The target is the cytochrome P450 monooxygenase aclL, from sordariomyceta.

Target sequence: MSPAEIESNASLLIIAGSETTATFLSGITYNLLRTPAVLKKLTELVRTTFAVESDITVLKVQQLDYFTACIEEGLRTYPPVPIGLQRVTTAEGNTICNKYVPPNTKVSVPQWASYSSPANFLDPDRFVPERWMKNPPAKYANDNRAVLQPFSVGPRNCIGRGLAYAEMRLILARVLHNFDFELQEDSRNWLSEQKSYGLWEKTPLHVKIIPRKL

Starting minibinder sequence: MKKYKMIFRFEFDGIELYTAFEFDYDEDDGIATFPDKLYLFDNLEDLDEFMREREGDEFLFFSSD

A model of the two together, with the target as the first chain:
Amino acid sequence: MSPAEIESNASLLIIAGSETTATFLSGITYNLLRTPAVLKKLTELVRTTFAVESDITVLKVQQLDYFTACIEEGLRTYPPVPIGLQRVTTAEGNTICNKYVPPNTKVSVPQWASYSSPANFLDPDRFVPERWMKNPPAKYANDNRAVLQPFSVGPRNCIGRGLAYAEMRLILARVLHNFDFELQEDSRNWLSEQKSYGLWEKTPLHVKIIPRKL
Amino acid sequence: MKKYKMIFRFEFDGIELYTAFEFDYDEDDGIATFPDKLYLFDNLEDLDEFMREREGDEFLFFSSD
């Protein structure tokens, strides 16, 4: 890859990663604040695992199964691209769900619809990180977790997906380590009041930030 | 109301990266409006230029080293 190609690819990664991660952080912040037991458990996990902030690394956070479970549930409950990814059938057409689809036909699976469907997830409106744990509660054993595909697939997706998860882990862990939060009254219905038209409306999320006393 | 940036230094795939998480913050009532933007840099020169262009902002630095 030439220097010009490297420079161009880096700019595209920065733009795509930044918007997705920022959207994720809004959604998971809201969901944690509306689910106090989860917020408490996750905050205690971070603060007991890392005695000082400088101990926090992406690799160490990656080893925290409950932390990862919260990220996955955050991506399920507030997917950064809620209308999903479009694909075009090949020159021969494709067979999808046992039906032939002619060539050059646009198909997609809306992410929000898939992730909020009771056909795929029990209690789809609840924020339940435990569904993603190695041994989930029995009631969630039949969740169709394989449908969670929040990032596109392609030659650069492995780098972009990995980078997005690294950012999500690092930012969330450091924020929970340093601050306590209070959801403001005017944001209590932040999610239900949004309209999704290709992207989330992303109305303002108001949160009181309280520095941690050490 | 001021713009705040949390600057996170981290390593990914052998490369040192810097991310800036931007939010609006009202110092009088402690209320933040989340999130406005996230920026990513792969070198200190670009981060320094970014901060220089935003002279009135507050910058909070975090490191994973």
């Amino acid at each position: 890859m030439s220097p010009a190609e490297i420079e161009s690819n880096a700019s595209l990664l920065i733009i795509a990663g930044s918007e997705t991660t920022a959207t994720f952080l809004s959604g998971i912040t809201y969901n944690l604040l509306r689910t106090p037991a989860v917020l408490k458990k996750l905050t205690e996990l971070v603060r007991t695992t890392f005695a000082v902030e400088s101990d926090i690394t992406v690799l160490k956070v990656q080893q925290l199964d409950y932390f990862t479970a919260c990220i996955e549930e955050g991506l399920r409950t507030y997917p950064p691209v809620p209308i999903g990814l479009q694909r075009v059938t090949t020159a021969e057409g494709n067979t999808i769900c046992n039906k032939y689809v002619p060539p050059n036909t646009k198909v997609s699976v809306p992410q929000w619809a898939s992730y909020s469907s009771p056909a795929n997830f029990l209690d789809p409106d609840r924020f339940v990180p435990e569904r993603w744990m190695k041994n989930p509660p029995a009631k969630y054993a039949n969740d169709n977790r394989a449908v969670l595909q929040p990032f596109s697939v392609g030659p650069r997706n492995c780098i972009g997906r990995g980078l997005a998860y690294a950012e999500m882990r690092l930012i969330l862990a450091r924020v929970l380590h340093n601050f306590d939060f209070e959801l403001q009254e005017d944001s209590r219905n932040w999610l239900s009041e949004q309209k999704s038209y290709g992207l989330w409306e992303k109305t303002p999320l108001h949160v009181k930030i309280i520095p941690r006393k050490l | 109301m001021k713009k705040y940036k949390m600057i996170f230094r981290f390593e990914f795939d052998g490369i040192e990266l810097y991310t800036a998480f931007e939010f609006d913050y009202d110092e009088d009532d402690g209320i933040a409006t989340f999130p406005d933007k996230l920026y990513l840099f792969d070198n200190l020169e670009d981060l320094d230029e970014f901060m220089r262009e935003r002279e009135g902002d507050e910058f909070l630095f975090f490191s994973s080293d």

Nothing here was measured: all structures and outcomes are computed predictions.

## Design 1

Binder loop residue Asp29 grazes target Lys208. What do you predict p.Asp29Thr does to target engagement?

Probably nothing. Threonine grazes the same lysine, suggesting that the negative charge contributes little here. The starting binder remains the parent sequence, the best so far and the basis for the next design.

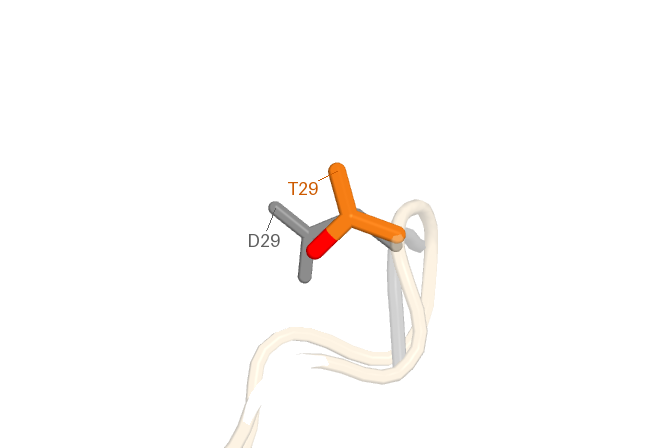
Close-up of p.Asp29Thr, with the old side chain gray and the new one orange; target residues, blue in the close-ups, are too distant to appear here. Here and below, any dashes link polar atoms that lie close in one sampled model; the discussion ignores those that don't recur across predictions.

## Design 2

On the binder's first strand, Phe8 packs against target Leu170, Ile171 and Arg174, and Phe12 against target Gly162, Leu163 and Ala166. If we make p.Phe8Met and p.Phe12Tyr, do we lose predicted affinity?

No, predicted affinity holds. Met8 gives up Leu170 and binder Met6 loses target Phe179, while Tyr12 keeps its partners. Both replacements offer broad nonpolar surfaces, which may suffice on this helix. Neither is kept.

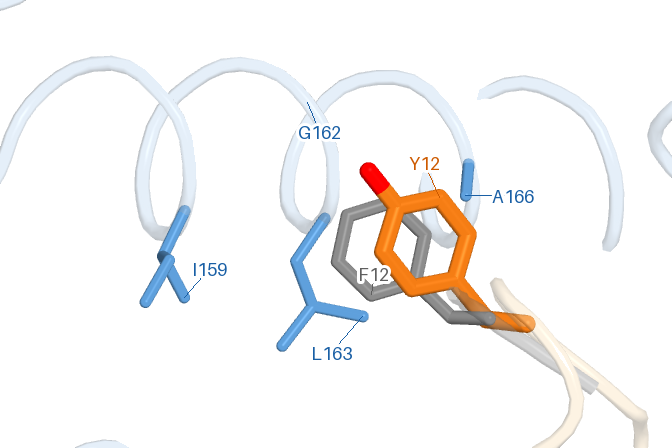
Close-up of p.Phe12Tyr with target Ile159, Gly162, Leu163 and Ala166.

## Design 3

Phe21, on the binder's second strand, rests against target Leu25. Does p.Phe21Tyr retain, exceed or fall short of the parent sequence's predicted binding?

It retains it, by prediction. The ring still meets Leu25, and the added hydroxyl apparently finds no useful partner. The parent sequence stands.

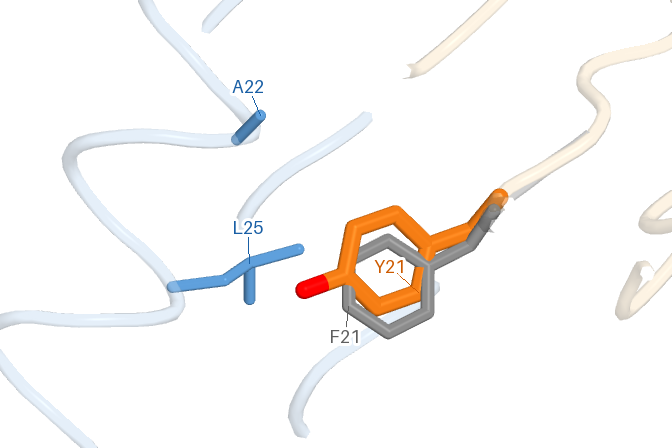
Close-up of p.Phe21Tyr with target Ala22 and Leu25.

## Design 4

Binder Thr19, on the second strand, brushes target Glu167 and Ile171, while loop residue Ser64 lies against target Thr57. Might p.Thr19His with p.Ser64Leu make a weaker predicted binder?

Yes, it is predicted to be weaker. His19 packs against Glu167 and hydrogen-bonds to it, but Leu64 has no lasting contact and binder Ile31 loses target His206. Those losses or histidine's bulk may outweigh the new bond. Both substitutions are dropped.

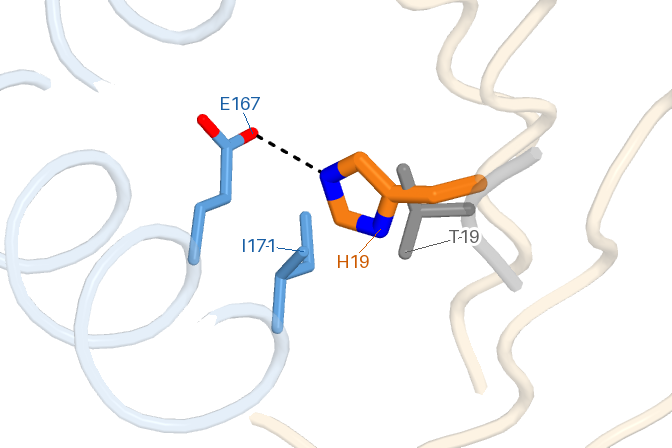
Close-up of p.Thr19His with target Glu167 and Ile171.

## Design 5

Binder Phe10, on the first strand, sits against target Leu163 and Leu170; Ala20, on the second, has no stable target contact. Briefly, what do p.Phe10Tyr and p.Ala20Val do to predicted binding?

They improve predicted binding. Tyr10 keeps only Leu170, and Val20 stays off the target. Elsewhere, binder Thr19 gains a hydrogen bond to target Glu167, binder Phe23 reaches target Ile209, and binder Leu38 reaches target Ala22. The sheet may be better seated, perhaps helped by valine's preference for strands, but neither substitution can be credited alone. Both enter the parent sequence.

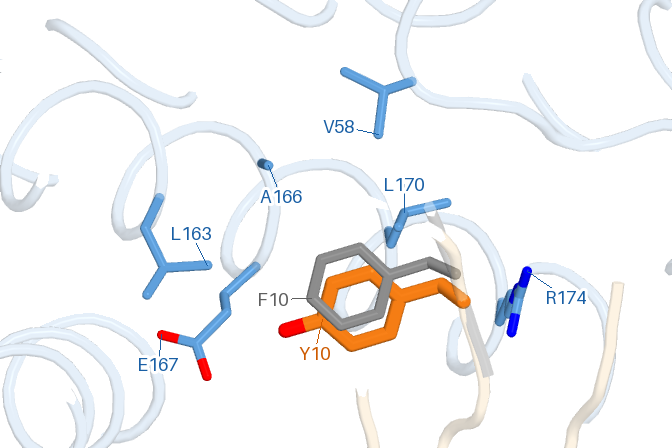
Close-up of p.Phe10Tyr with target Val58, Leu163, Ala166, Glu167, Leu170 and Arg174.

## Design 6

Binder Tyr10 leans on target Leu170, while Tyr39, on the fourth strand, makes no consistent target contact. How would you summarise the predicted effect of p.Tyr10Leu with p.Tyr39Thr?

Predicted binding is reduced. Leu10 touches target Glu167 and Leu170, and Thr39 skims target Ser18, but binder Phe23 loses target Ile209. Removing two rings may shift the sheet, though their separate effects are unknown. The parent sequence is unchanged.

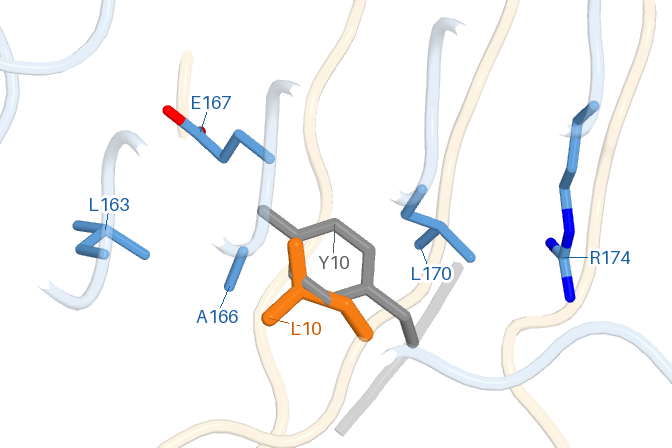
Close-up of p.Tyr10Leu with target Leu163, Ala166, Glu167, Leu170 and Arg174.

## Design 7

Binder Tyr10 contacts target Leu170, and Leu38, on the fourth strand, nestles against target Ser18, Thr21 and Ala22. What do you predict for engagement with p.Tyr10Glu and p.Leu38Ala?

Probably much weaker engagement. Glu10 still touches Leu170, Ala38 retains only Ser18, and binder Phe21 picks up target Ile171. Alanine likely leaves a gap, while glutamate brings charge to a nonpolar patch near acidic target Glu167. Either could be costly, and both are discarded.

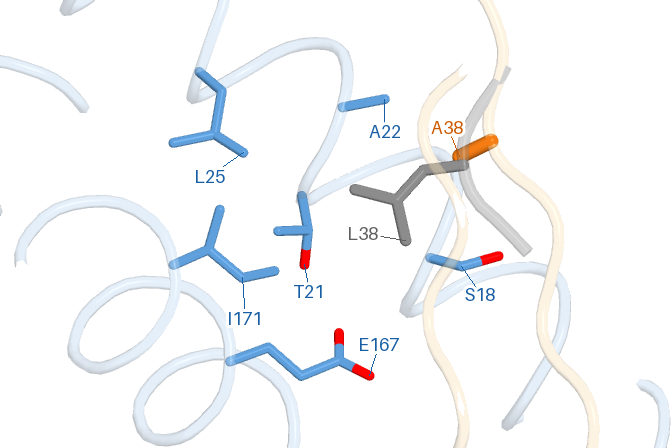
Close-up of p.Leu38Ala with target Ser18, Thr21, Ala22, Leu25, Glu167 and Ile171.

## Design 8

Binder Pro35, just after the third strand, lightly touches target Lys202, Thr203 and Pro204. If we make p.Pro35Tyr, do we lose predicted affinity?

Yes, predicted affinity falls. Tyr35 packs against Pro204, binder Asp36 forms a salt bridge with Lys202, and binder Ile15 meets target Ile6. These gains do not explain the decline; proline's rigidity may help shape the loop. Pro35 stays.

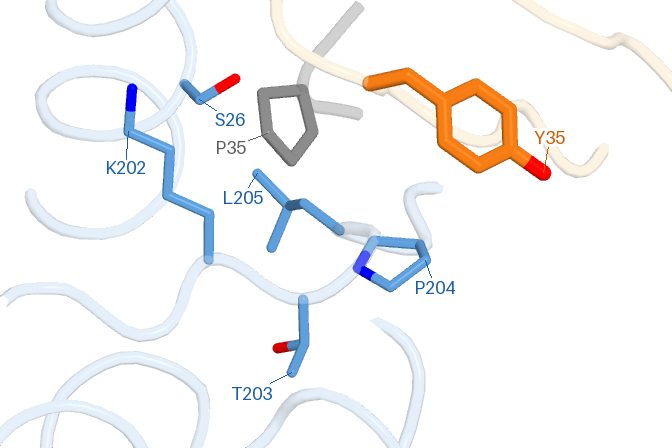
Close-up of p.Pro35Tyr with target Ser26, Lys202, Thr203, Pro204 and Leu205.

## Design 9

Binder Thr19 hydrogen-bonds to target Glu167, and loop residue Leu60 rests on target Ile209. Does p.Thr19Leu with p.Leu60Phe retain, exceed or fall short of the parent sequence's predicted binding?

The prediction falls far short. Leu19 packs against target Glu167 and Ile171 but its side chain cannot hydrogen-bond, and Phe60 loses steady touch with the target. A carboxylate deprived of its partner and the lost nonpolar contact may both matter. Neither substitution is kept.

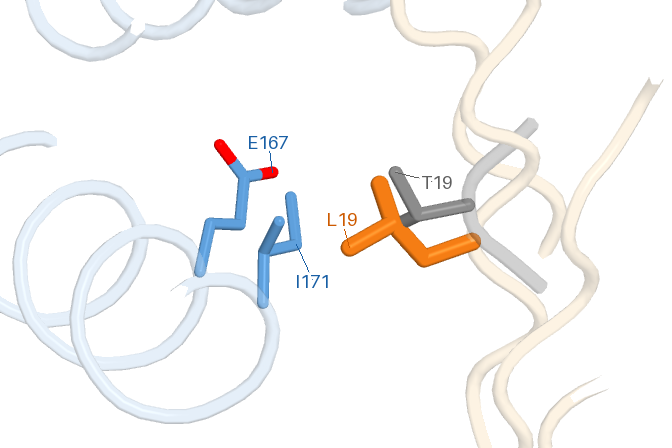
Close-up of p.Thr19Leu with target Glu167 and Ile171.

## Design 10

Binder Phe21 now has no stable target contact, while loop residue Phe61 lies against target Asn178 and Phe179. Could you tell me whether p.Phe21Leu with p.Phe61Tyr weakens predicted binding?

It is predicted to be stronger, in fact. Leu21 stays off the target. Tyr61 keeps the old contacts, adds target Arg174 and Glu53, and hydrogen-bonds to Glu53. A hydroxyl-bearing ring plausibly suits this partly polar site, although its effect is not isolated. Both substitutions join the parent sequence.

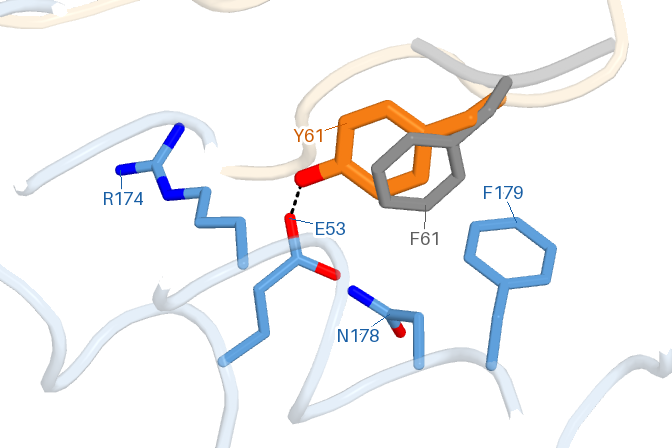
Close-up of p.Phe61Tyr with target Glu53, Arg174, Asn178 and Phe179.

## Design 11

Phe34, on the binder's third strand, pairs its backbone with target Leu205 and packs against target Val207. Briefly, what does p.Phe34Ile do to predicted binding?

It has no appreciable predicted effect. Isoleucine preserves both interactions, and binder Phe8 gains contact with target Leu170. A nonpolar, strand-friendly residue seems sufficient here. The parent sequence keeps Phe34.

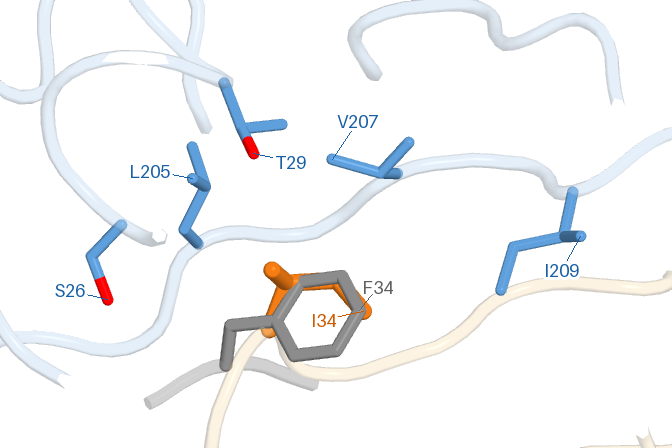
Close-up of p.Phe34Ile with target Ser26, Thr29, Leu205, Val207 and Ile209.

## Design 12

Binder Phe23, on the second strand, touches target Ile209; Tyr61 hydrogen-bonds to target Glu53 and packs against it, Arg174, Asn178 and Phe179. How would you summarise the predicted effect of p.Phe23Gln with p.Tyr61Trp?

Modelled binding is reduced. Neither new residue holds a target contact. Despite some new packing elsewhere, binder Tyr25 loses Ile209 and binder Ser63 loses its hydrogen bond to Arg174. Glutamine may be too polar for its site, and tryptophan too bulky. Both are set aside.

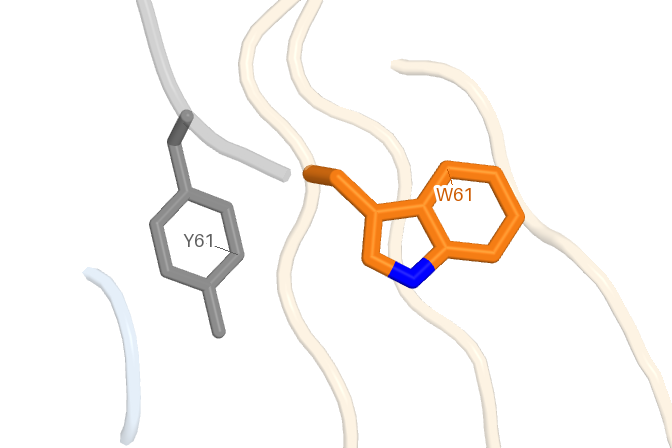
Close-up of p.Tyr61Trp, with the old binder laid onto the new pose and no target residue near enough to draw.

## Design 13

Binder Phe8 packs against target Ile171, Arg174 and Val175, and Phe23 against target Ile209. What do you predict for engagement with p.Phe8Tyr and p.Phe23Met?

Probably far weaker engagement. Met23 keeps Ile209, but Tyr8 loses Val175. Some packing appears elsewhere, yet binder Arg9 and Tyr61 lose their hydrogen bonds to target Arg174 and Glu53, respectively. Since methionine was tolerated at position 8, a hydroxyl in this nonpolar patch is a suspect, though Met23 could also be responsible. The parent sequence stands.

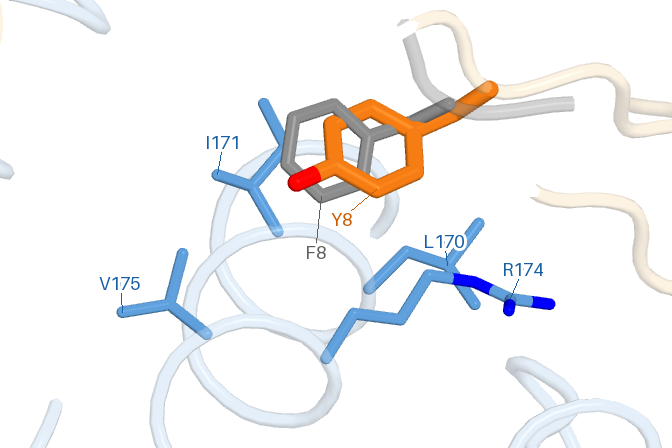
Close-up of p.Phe8Tyr with target Leu170, Ile171, Arg174 and Val175.

## Design 14

Met6, on the binder's first strand, rests against target Phe179. If we make p.Met6Gln, do we lose predicted affinity?

Yes, computed affinity drops. Gln6 leaves Phe179 and hydrogen-bonds to target Glu53. Neighbouring contacts shuffle: binder Phe8 trades target Val175 for Leu170, and binder Arg9 loses its backbone bond to target Arg174. The new polar contact apparently cannot replace methionine's nonpolar packing, so Met6 stays.

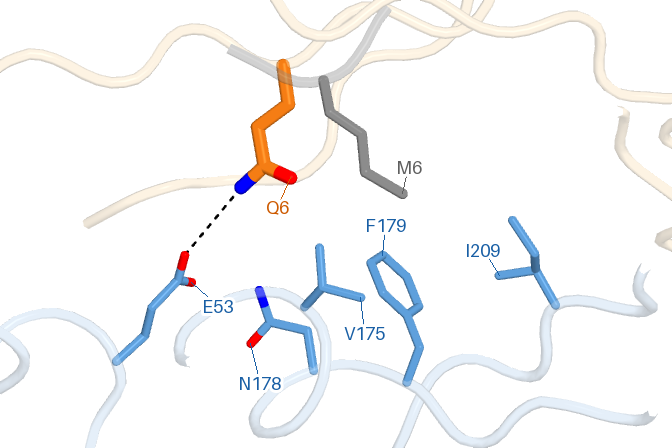
Close-up of p.Met6Gln with target Glu53, Val175, Asn178, Phe179 and Ile209.

## Design 15

Binder Thr19 hydrogen-bonds to target Glu167. Does p.Thr19Ser retain, exceed or fall short of the parent sequence's predicted binding?

It is predicted to exceed it. Ser19 keeps the bond and packs against Glu167, while binder Leu38 gains target Glu167 and Ile171. Removing a methyl group may let the surfaces settle closer, consistent with the poorer designs carrying bulky histidine or leucine here. Ser19 enters the parent sequence.

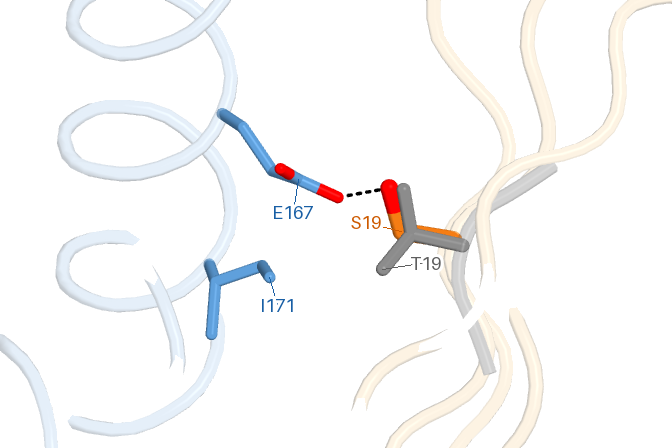
Close-up of p.Thr19Ser with target Glu167 and Ile171.

## Design 16

Binder Phe8 sits among target Leu170, Ile171, Arg174 and Val175, while loop residue Asp13 has no lasting target contact. Might p.Phe8Glu with p.Asp13Trp make a weaker predicted binder?

Yes, far weaker by prediction. Glu8 forms a salt bridge with Arg174 but abandons the nonpolar residues, and binder Met6 shifts off target Phe179. Trp13 reaches target Ile6 and Ile159. Lost hydrophobic packing at position 8 is a likely cause, though tryptophan may contribute. Neither substitution is kept.

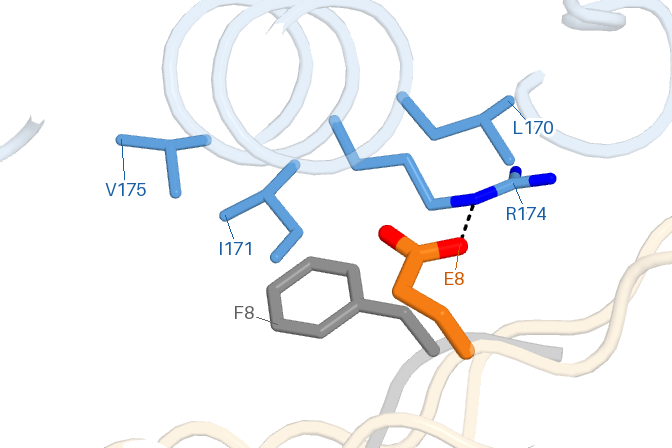
Close-up of p.Phe8Glu with target Leu170, Ile171, Arg174 and Val175.

## Design 17

Binder Phe23 touches target Ile209, and Ile31, on the third strand, packs against target Gln184 and Lys208. Briefly, what do p.Phe23Asn and p.Ile31Leu do to predicted binding?

They impair predicted binding severely. Leu31 keeps both partners, but Asn23 only brushes Ile209. Binder Phe34 and Pro35 find new contacts, while binder Leu60 loses Ile209 and binder Tyr61 loses target Glu53. Small, polar asparagine may undermine the packing around Ile209, although leucine's role is unresolved. Both are dropped.

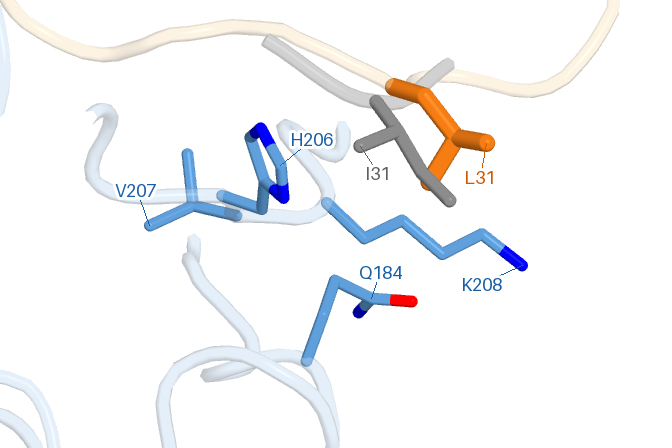
Close-up of p.Ile31Leu with target Gln184, His206, Val207 and Lys208.

## What the predictions favor

The best overall is design 15, carrying p.Phe10Tyr, p.Thr19Ser, p.Ala20Val, p.Phe21Leu and p.Phe61Tyr. Its modelled interface is confident, and its predicted binding is far better than the starting binder's.

Final sequence: MKKYKMIFRYEFDGIELYSVLEFDYDEDDGIATFPDKLYLFDNLEDLDEFMREREGDEFLYFSSD

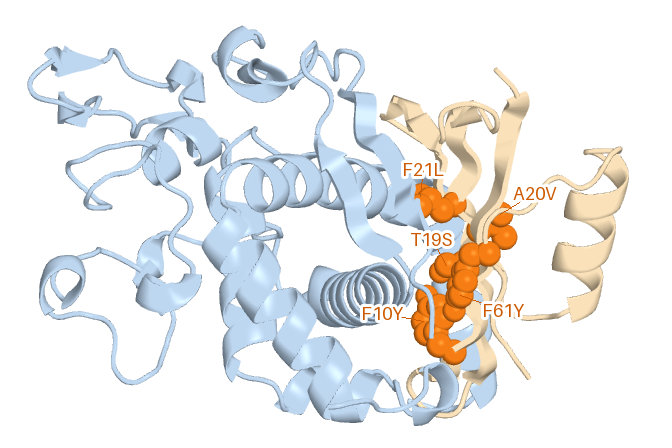
The final complex, with the target pale blue, the binder pale orange and side chains that differ from the start as orange spheres.

The predictions favor a binder that pairs backbones with the target's strand, through binder Gly30, Ala32 and Phe34 opposite target Ile209, Val207 and Leu205. Position 34 accepts phenylalanine or isoleucine, and the following loop prefers proline to tyrosine.

Nonpolar packing carries much of the remaining interface. Binder Met6 covers target Phe179, and Phe8, Tyr10 and Phe12 line the target helix from Gly162 to Val175. Binder Leu38 fits among target Ser18, Thr21 and Ile171, while binder Phe23, Tyr25 and Leu60 surround target Ile209. Polar groups are favored at particular sites: a small hydroxyl side chain at binder position 19 for target Glu167, and tyrosine at 61 for target Glu53.

The predictions argue against polar or charged replacements at binder positions 6, 8 and 23, charge at 10, shrinking Leu38, and added bulk at 19, 60 or 61. Except at position 6, these cautions rest on paired substitutions and are less certain. A new hydrogen bond or salt bridge is not expected to help if it costs established nonpolar packing.